Mutating a minibinder against a Sphingomonas YozE SAM-like domain

The target is a YozE SAM-like domain-containing protein from an unclassified Sphingomonas.

Target sequence: MPFGRWLLTQRDRGDWVDGIADAARADRTFPKDGDPEAVRGHLRKQQADGDAFAAIDDAESDWMAA

Starting binder, an 88-residue minibinder: SNLSERDFRRAAYSLIIRLAKQGHPEAVERVYRAQASLLSPEERLRLVFEQVEAALPSREEVRELLASVSRAVPSPAFQRLVREYLAA

In silico complex, binder last:
């Protein structure tokens, strides 16, 4: 499953990945078929802060382990 | 090892989510206030622990909450501080 689509399935984790997953589901332009770098590129365009990128790092680690 | 700003924010966010789901809006507000403090990350976390304990009805509930966050947040510095707080 592409990282973007995998992230959209994440909910009720109890960590800050929930926040970026919620935001992604509300974002019509979110790169659903993107890899982690595509998602980071999208977040840069939105001027996301360091917490969002830290949460993406955690999400990528879990996605790779899934 | 010292608690980083990133690890404090990760832990605080995880606490807020759990407190909100458990129906503790006053505790959520107290943790939010601690995040804005000019103290070091470690001092802010200790303040957060005190605010959580003041807002929750029992030491057992505090212990369960912090243990749950400790298992979910991969930060050795945070996990050490939780252990120290609960042992005190």
């Amino acid at each position: 499953m592409p990282f973007g689509r995998w992230l959209l399935t994440q909910r009720d984790r109890g960590d800050w990945v929930d926040g970026i997953a919620d935001a992604a589901r509300a974002d019509r332009t979110f790169p659903k078929d993107g890899d982690p770098e595509a998602v980071r590129g999208h977040l840069r365009k939105q001027q996301a802060d360091g917490d969002a990128f830290a949460a993406i790092d955690d999400a990528e680690s879990d996605w790779m382990a899934a | 090892s010292n608690l980083s700003e990133r690890d404090f924010r990760r832990a605080a966010y995880s606490l807020i989510i759990r407190l909100a789901k458990q129906g503790h809006p006053e505790a959520v507000e107290r943790v939010y206030r601690a995040q804005a403090s000019l103290l070091s990350p470690e001092e802010r976390l200790r303040l957060v622990f005190e605010q959580v304990e003041a807002a929750l009805p029992s030491r057992e509930e505090v212990r369960e909450l912090l243990a749950s966050v400790s298992r979910a947040v991969p930060s050795p510095a945070f996990q050490r501080l939780v252990r120290e707080y609960l042992a005190a």

Every structure and every effect on binding described here comes from computation, and none from experiment.

Trial 1 changes alanine 72, in the binder's fourth helix, to isoleucine. The starting design has no reliably modelled position on the target, so Ala72 has no known contacts. With this mutation, the binder is predicted to bind more strongly. Ile72 rests against Gly14 and Asp15 in a target loop. Glycine leaves its backbone exposed, and a larger, branched side chain can probably cover that surface where alanine falls short. This variant becomes the parent, the best design so far and the base for further mutation.

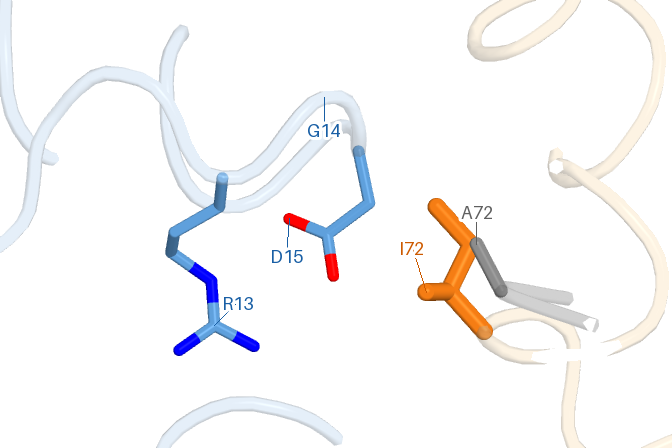
Alanine 72 to isoleucine near target Arg13, Gly14 and Asp15, with the old side chain in gray, the new one in orange and target residues in blue. In every panel, a dashed line is a polar contact in that particular model; the text counts only contacts that most of the models share.

Trial 2 changes lysine 21 to methionine and isoleucine 72 back to alanine. Lys21, in the first helix, has no consistent contact with the target, while Ile72 covers target Gly14 and Asp15. The predicted result is a large setback. The variant cannot be placed reliably on the target. Undoing the gain of trial 1 could be explanation enough, so the effect of Met21 remains unknown.

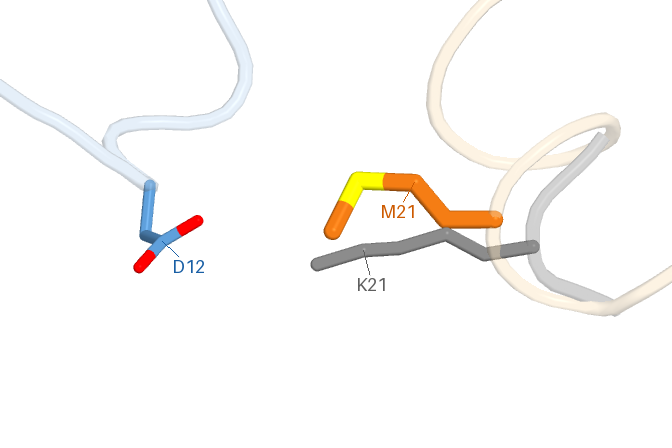
Lysine 21 to methionine near target Asp12, with the variant laid onto the parent's pose.

Trial 3 changes arginine 10, in the first helix, to histidine. Arg10 lies against target Trp16 and forms a salt bridge with target Asp58. Should the binder carry this mutation, its predicted affinity falls sharply. No dependable binding arrangement emerges. Histidine is shorter and mostly uncharged, so it probably cannot both cover the tryptophan and pair with the aspartate.

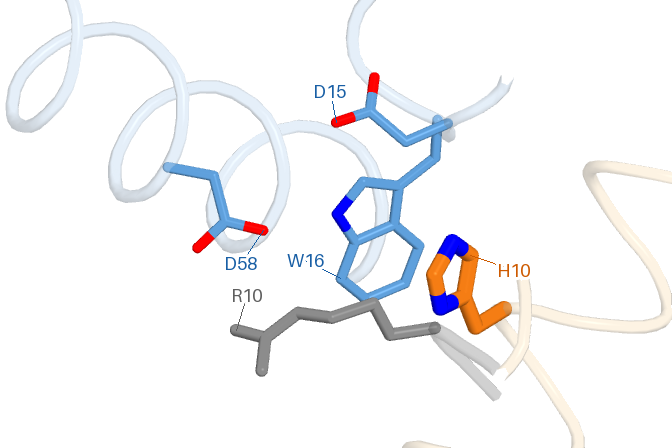
Arginine 10 to histidine beside target Asp15, Trp16 and Asp58.

Trial 4 makes two mutations in the first helix, arginine 6 to glutamine and tyrosine 13 to histidine. Arg6 touches target Trp16 and Ala54 and forms a salt bridge with Asp57, while Tyr13 leans on target Asp15 and Trp16. The modelled complex binds much more tightly than the parent's. Gln6 still touches Trp16 and Ala54 but gives up the salt bridge. His13 stays against Trp16 and now meets target Asp51, with which it forms a hydrogen bond. That bond is a plausible source of the gain, though this trial alone cannot separate the mutations. Both pass into the new parent.

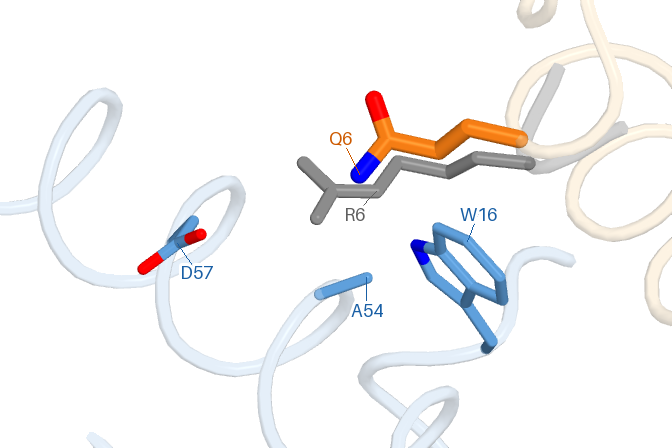
Arginine 6 to glutamine beside target Trp16, Ala54 and Asp57.

Trial 5 changes histidine 13 to arginine. His13 sits against target Trp16 and donates or shares a hydrogen bond at Asp51. With arginine in place, predicted binding is far weaker than for the parent. The model no longer settles on a placement for the binder. A positive charge might seem ideal beside an aspartate, but this spot appears to suit a compact ring better than a long, flexible side chain.

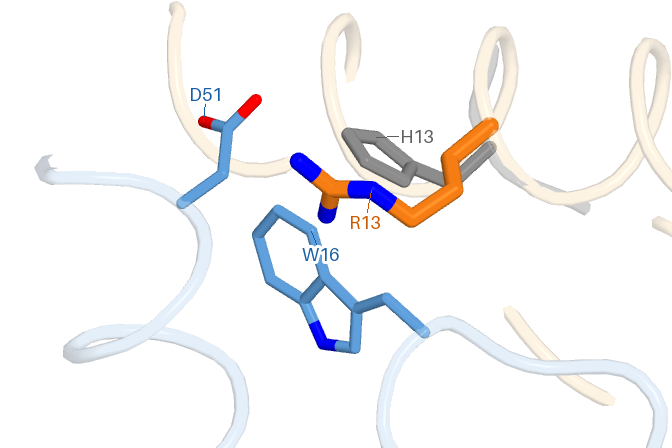
Histidine 13 to arginine near target Trp16 and Asp51, with the variant laid onto the parent's pose.

Trial 6 changes arginine 10 to histidine and lysine 21 to arginine. Arg10 contacts target Trp16 and pairs with Asp58, while Lys21 only grazes target Asp12. Mutated this way, the binder is expected to bind much less strongly. Its position on the target becomes uncertain. His10 was very costly by itself in trial 3 and is the likelier cause, which leaves Arg21 hard to judge.

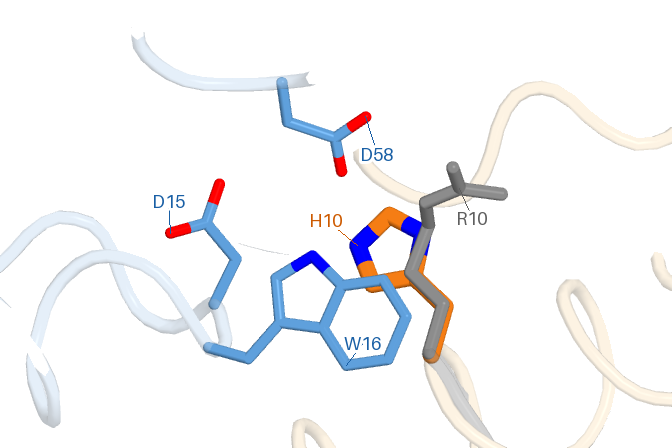
Arginine 10 to histidine near target Asp15, Trp16 and Asp58, with the variant laid onto the parent's pose.

Trial 7 changes histidine 13 to lysine, replacing the ring that touches target Trp16 and hydrogen bonds to Asp51. In the prediction, this is a major setback. The variant finds no trustworthy fit. Lysine and arginine now give the same result, suggesting that positive charge cannot stand in for the shape and hydrogen-bond geometry of histidine.

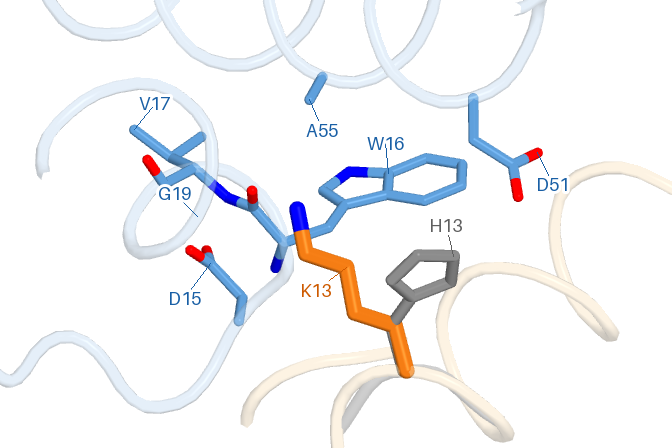
Histidine 13 to lysine near target Asp15, Trp16 and Asp51, with the variant laid onto the parent's pose.

Trial 8 changes glutamine 6 to phenylalanine. Gln6 lies along target Trp16 and Ala54. If the binder carries phenylalanine here, its computed affinity drops steeply. The complex cannot be modelled with confidence. Although the two neighbors are largely nonpolar, target aspartates lie close by, and a bulky, rigid ring with no polar tip may fit poorly among them.

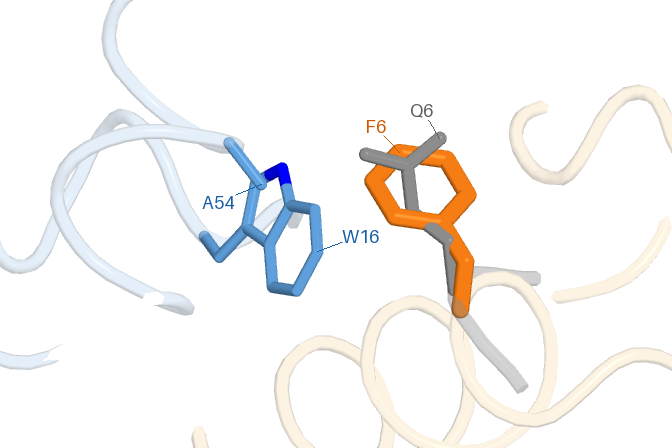
Glutamine 6 to phenylalanine beside target Trp16 and Ala54.

Trial 9 changes proline 25 to aspartate and isoleucine 72 to alanine. Pro25, in the second helix, makes no lasting contact with the target, whereas Ile72 rests on target Gly14 and Asp15. This variant is predicted to bind far less tightly than the parent. As in trial 2, a return to Ala72 comes with the loss of a well-defined complex. The missing isoleucine is the probable cause, although Asp25 is not tested alone.

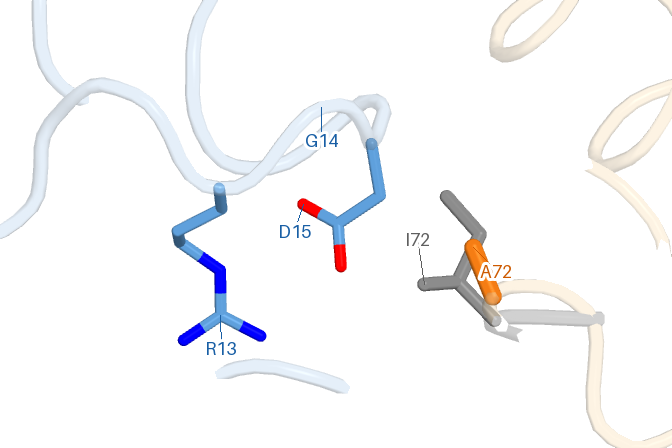
Isoleucine 72 to alanine near target Arg13, Gly14 and Asp15, with the variant laid onto the parent's pose.

Trial 10 changes arginine 9, in the first helix, to tyrosine. Arg9 lies against target Asp51 and forms a salt bridge with it. With tyrosine in place, modelled binding is much weaker than for the parent. No convincing docking remains. Tyrosine can form hydrogen bonds but has no positive charge, so losing the salt bridge is a likely reason.

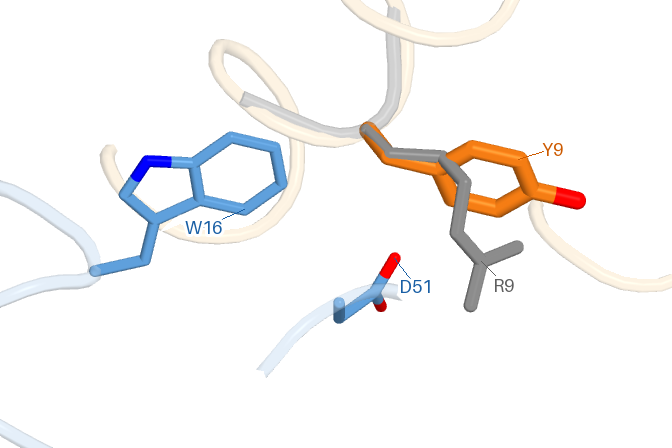
Arginine 9 to tyrosine near target Trp16 and Asp51, with the variant laid onto the parent's pose.

Trial 11 changes glutamine 6, which touches target Trp16 and Ala54, back to arginine. So mutated, the binder is predicted to bind more strongly. Arg6 keeps both contacts and restores the salt bridge with target Asp57, which probably accounts for the gain. This also clarifies trial 4: the variant differs from the trial 1 design only by His13, so histidine earned that improvement while Gln6 held it back. The new parent carries Arg6, His13 and Ile72.

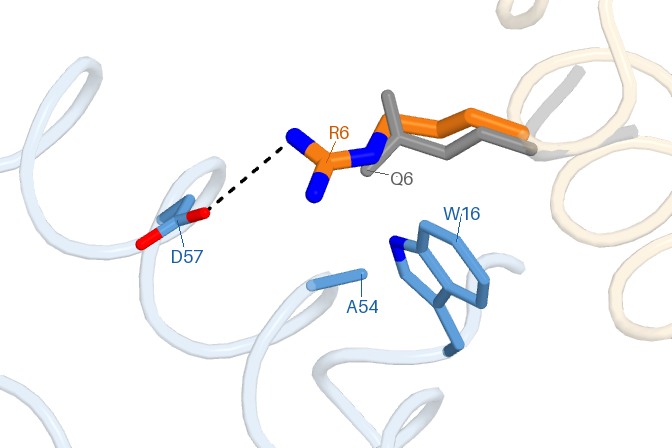
Glutamine 6 to arginine beside target Trp16, Ala54 and Asp57.

Trial 12 changes arginine 6 to asparagine and arginine 10 to tyrosine. Both arginines lie against target Trp16. Arg6 also touches Ala54 and pairs with Asp57, and Arg10 pairs with Asp58. The computed outcome is a severe setback. The binder has no clear seat on the target. Removing two positive charges that face neighboring aspartates is the likely cause, but the loss cannot be divided between the mutations.

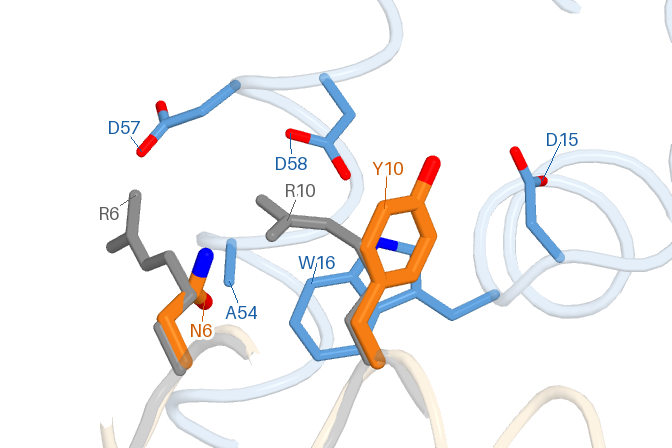
Arginine 6 to asparagine and arginine 10 to tyrosine near target Trp16, Ala54, Asp57 and Asp58, with the variant laid onto the parent's pose.

Trial 13 changes arginine 10 to lysine and glutamine 35 to methionine. Arg10 contacts target Trp16 and Asp58, while Gln35, in the second helix, just brushes target Asp51. Should the binder carry both mutations, its predicted affinity rises. Lys10 preserves the tryptophan contact and the salt bridge with Asp58, and Met35 likewise only skims Asp51. Elsewhere, binder Lys21 gains a salt bridge with target Asp12, while binder Arg6 loses its packing against Ala54 and its bridge to Asp57. A small resettling of the interface may be responsible for the gain, but the contacts do not single out either mutation. Both are kept in the new parent.

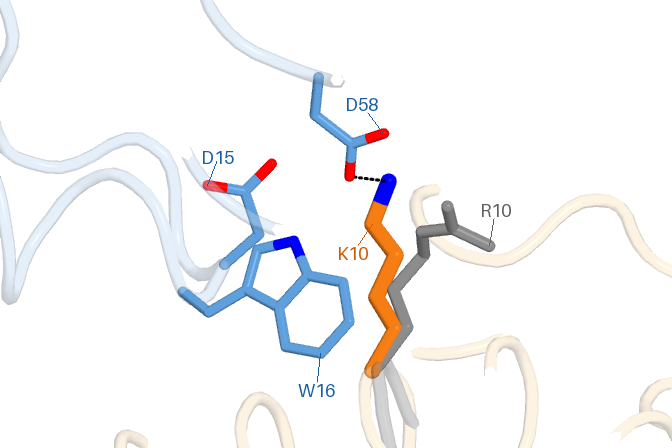
Arginine 10 to lysine beside target Asp15, Trp16 and Asp58.

Trial 14 changes arginine 9, a salt-bridge partner of target Asp51, to lysine. The resulting complex is predicted to bind less tightly than the parent's. Lys9 keeps the salt bridge and even adds a contact with target Trp16, so the contacts do not explain the decline. Arginine's broad, flat tip may simply engage the carboxylate better. The parent keeps Arg9.

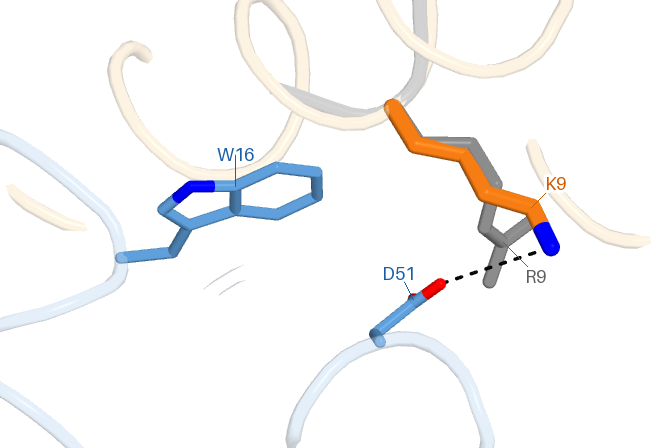
Arginine 9 to lysine beside target Trp16 and Asp51.

Trial 15 changes proline 25 to aspartate and leucine 47, in the third helix, to arginine. Neither original residue touches the target consistently. With both mutations in place, predicted binding is about the same as for the parent. The new side chains also stay clear of the target, which probably explains the indifference and supports blaming Ala72 in trial 9. Neither mutation is carried forward.

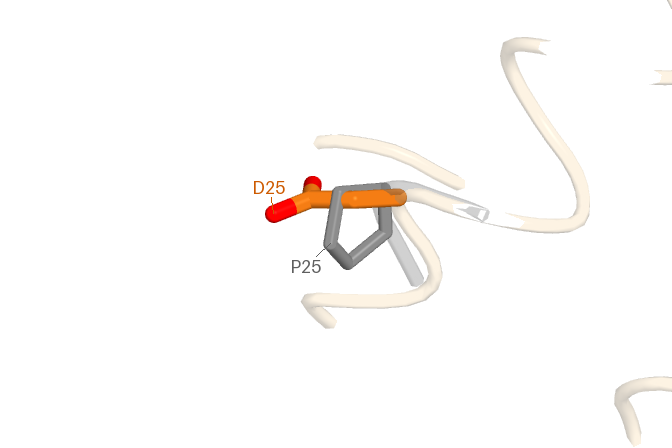
Proline 25 to aspartate, with no target residue close enough to be drawn.

Trial 16 changes arginine 9 to glutamate and histidine 13 to tyrosine. Both original residues engage target Asp51, Arg9 by a salt bridge and His13 by a hydrogen bond, and His13 also touches Trp16. With these mutations, the binder is expected to bind far less strongly. Its placement becomes unreliable. Glutamate would put a negative charge beside Asp51, and tyrosine made no hydrogen bond to it earlier, so both changes could contribute.

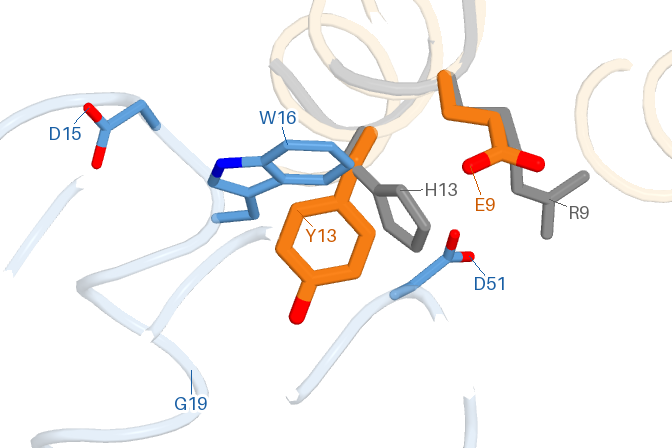
Arginine 9 to glutamate and histidine 13 to tyrosine near target Asp15, Trp16 and Asp51, with the variant laid onto the parent's pose.

Trial 17 changes arginine 6 to glutamine. In the current parent, Arg6 lies against target Trp16, hydrogen bonds to the backbone of Ala54 and forms its salt bridge with Asp58. The prediction amounts to a large setback. Gln6 only rests against Ala54, without the tryptophan contact, the hydrogen bond or the salt bridge. As trial 11 suggested, arginine's reach and charge seem to let it do several jobs at once.

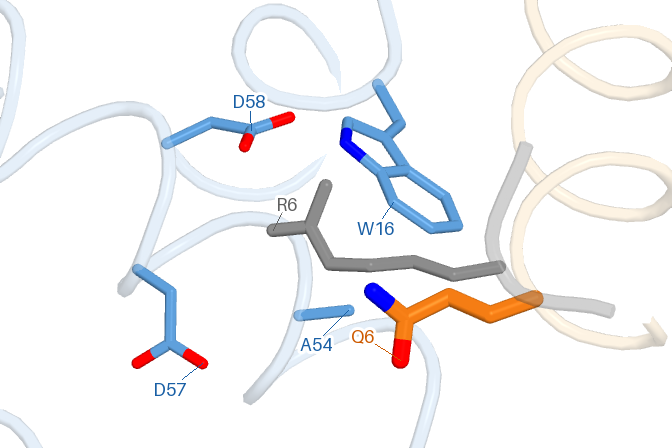
Arginine 6 to glutamine beside target Trp16, Ala54, Asp57 and Asp58.

Trial 18 changes isoleucine 17, in the first helix, to lysine. Ile17 covers Gly14 and Asp15 in the target loop. If the binder carries this lysine, its modelled affinity falls a long way. Lys17 leaves those two residues and touches target Asp18 instead, and binder Lys21 loses its salt bridge with target Asp12. Despite the acidic surroundings, this position appears to need close nonpolar packing more than another charge.

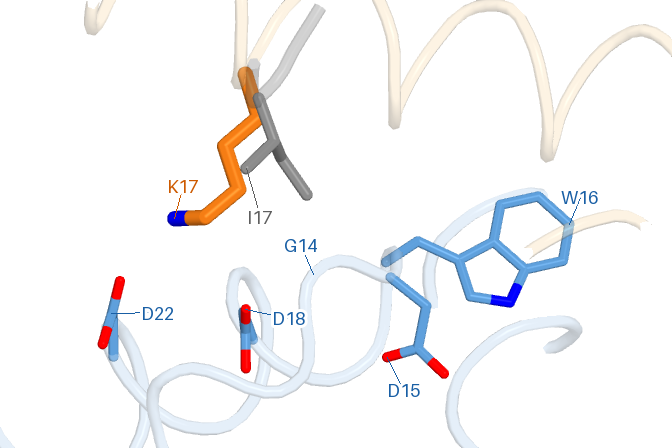
Isoleucine 17 to lysine near target Gly14, Asp15, Trp16, Asp18 and Asp22.

Trial 19 changes lysine 10 to arginine and histidine 13 to arginine. Both original residues touch target Trp16, with Lys10 paired to Asp58 and His13 hydrogen bonded to Asp51. The variant is computed to bind much less tightly than the parent. The prediction yields no definite arrangement of the two proteins. Earlier parents accommodated Arg10, whereas arginine at binder position 13 was very damaging alone in trial 5, making it the likelier cause.

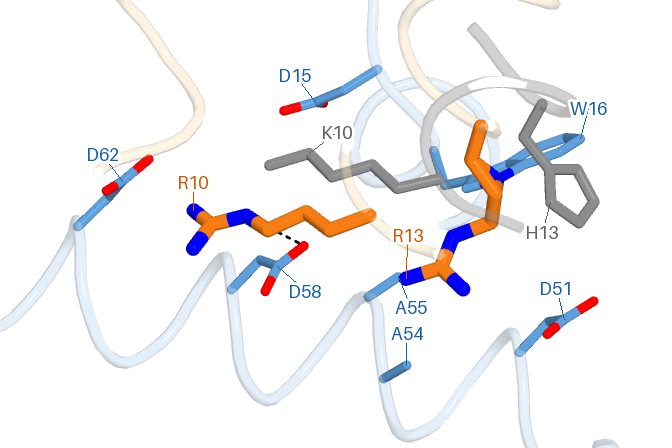
Lysine 10 to arginine and histidine 13 to arginine near target Trp16, Asp51 and Asp58.

The best design overall is the one from trial 13. It differs from the start by arginine 10 to lysine, tyrosine 13 to histidine, glutamine 35 to methionine and alanine 72 to isoleucine. Its interface is modelled with confidence, and its predicted binding is far stronger than that of the starting design.

Final sequence: SNLSERDFRKAAHSLIIRLAKQGHPEAVERVYRAMASLLSPEERLRLVFEQVEAALPSREEVRELLASVSRIVPSPAFQRLVREYLAA

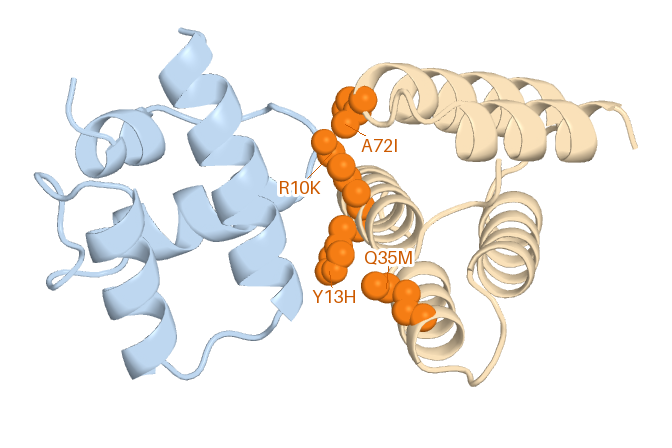
The whole final complex, with the target in pale blue, the binder in pale orange and the side chains that differ from the start as orange spheres.

Against this target, the predictions favor a binder whose first helix surrounds target Trp16 with long, positively charged side chains that also reach nearby aspartates. Arginine is preferred at binder position 6, where it touches Trp16, the Ala54 backbone and Asp58, and at position 9, facing Asp51. Position 10 accommodates lysine or arginine between Trp16 and Asp58. Position 13 favors histidine, a small ring that meets Trp16 while hydrogen bonding to Asp51.

Along the target loop, the predictions favor isoleucine at binder positions 17 and 72, both covering Gly14. Binder Arg18 adds a hydrogen bond to the Gly14 backbone and Lys21 a salt bridge with Asp12, though neither is tested alone. The contribution of Met35 is unresolved, and positions 25 and 47 seem to matter little.

The predictions argue against neutral or acidic replacements at binder positions 6, 9 and 10, and against shrinking Ile72 to alanine. They also discourage adding positive charge merely because the target surface is acidic: at positions 13 and 17, the shape of the side chain appears to matter more.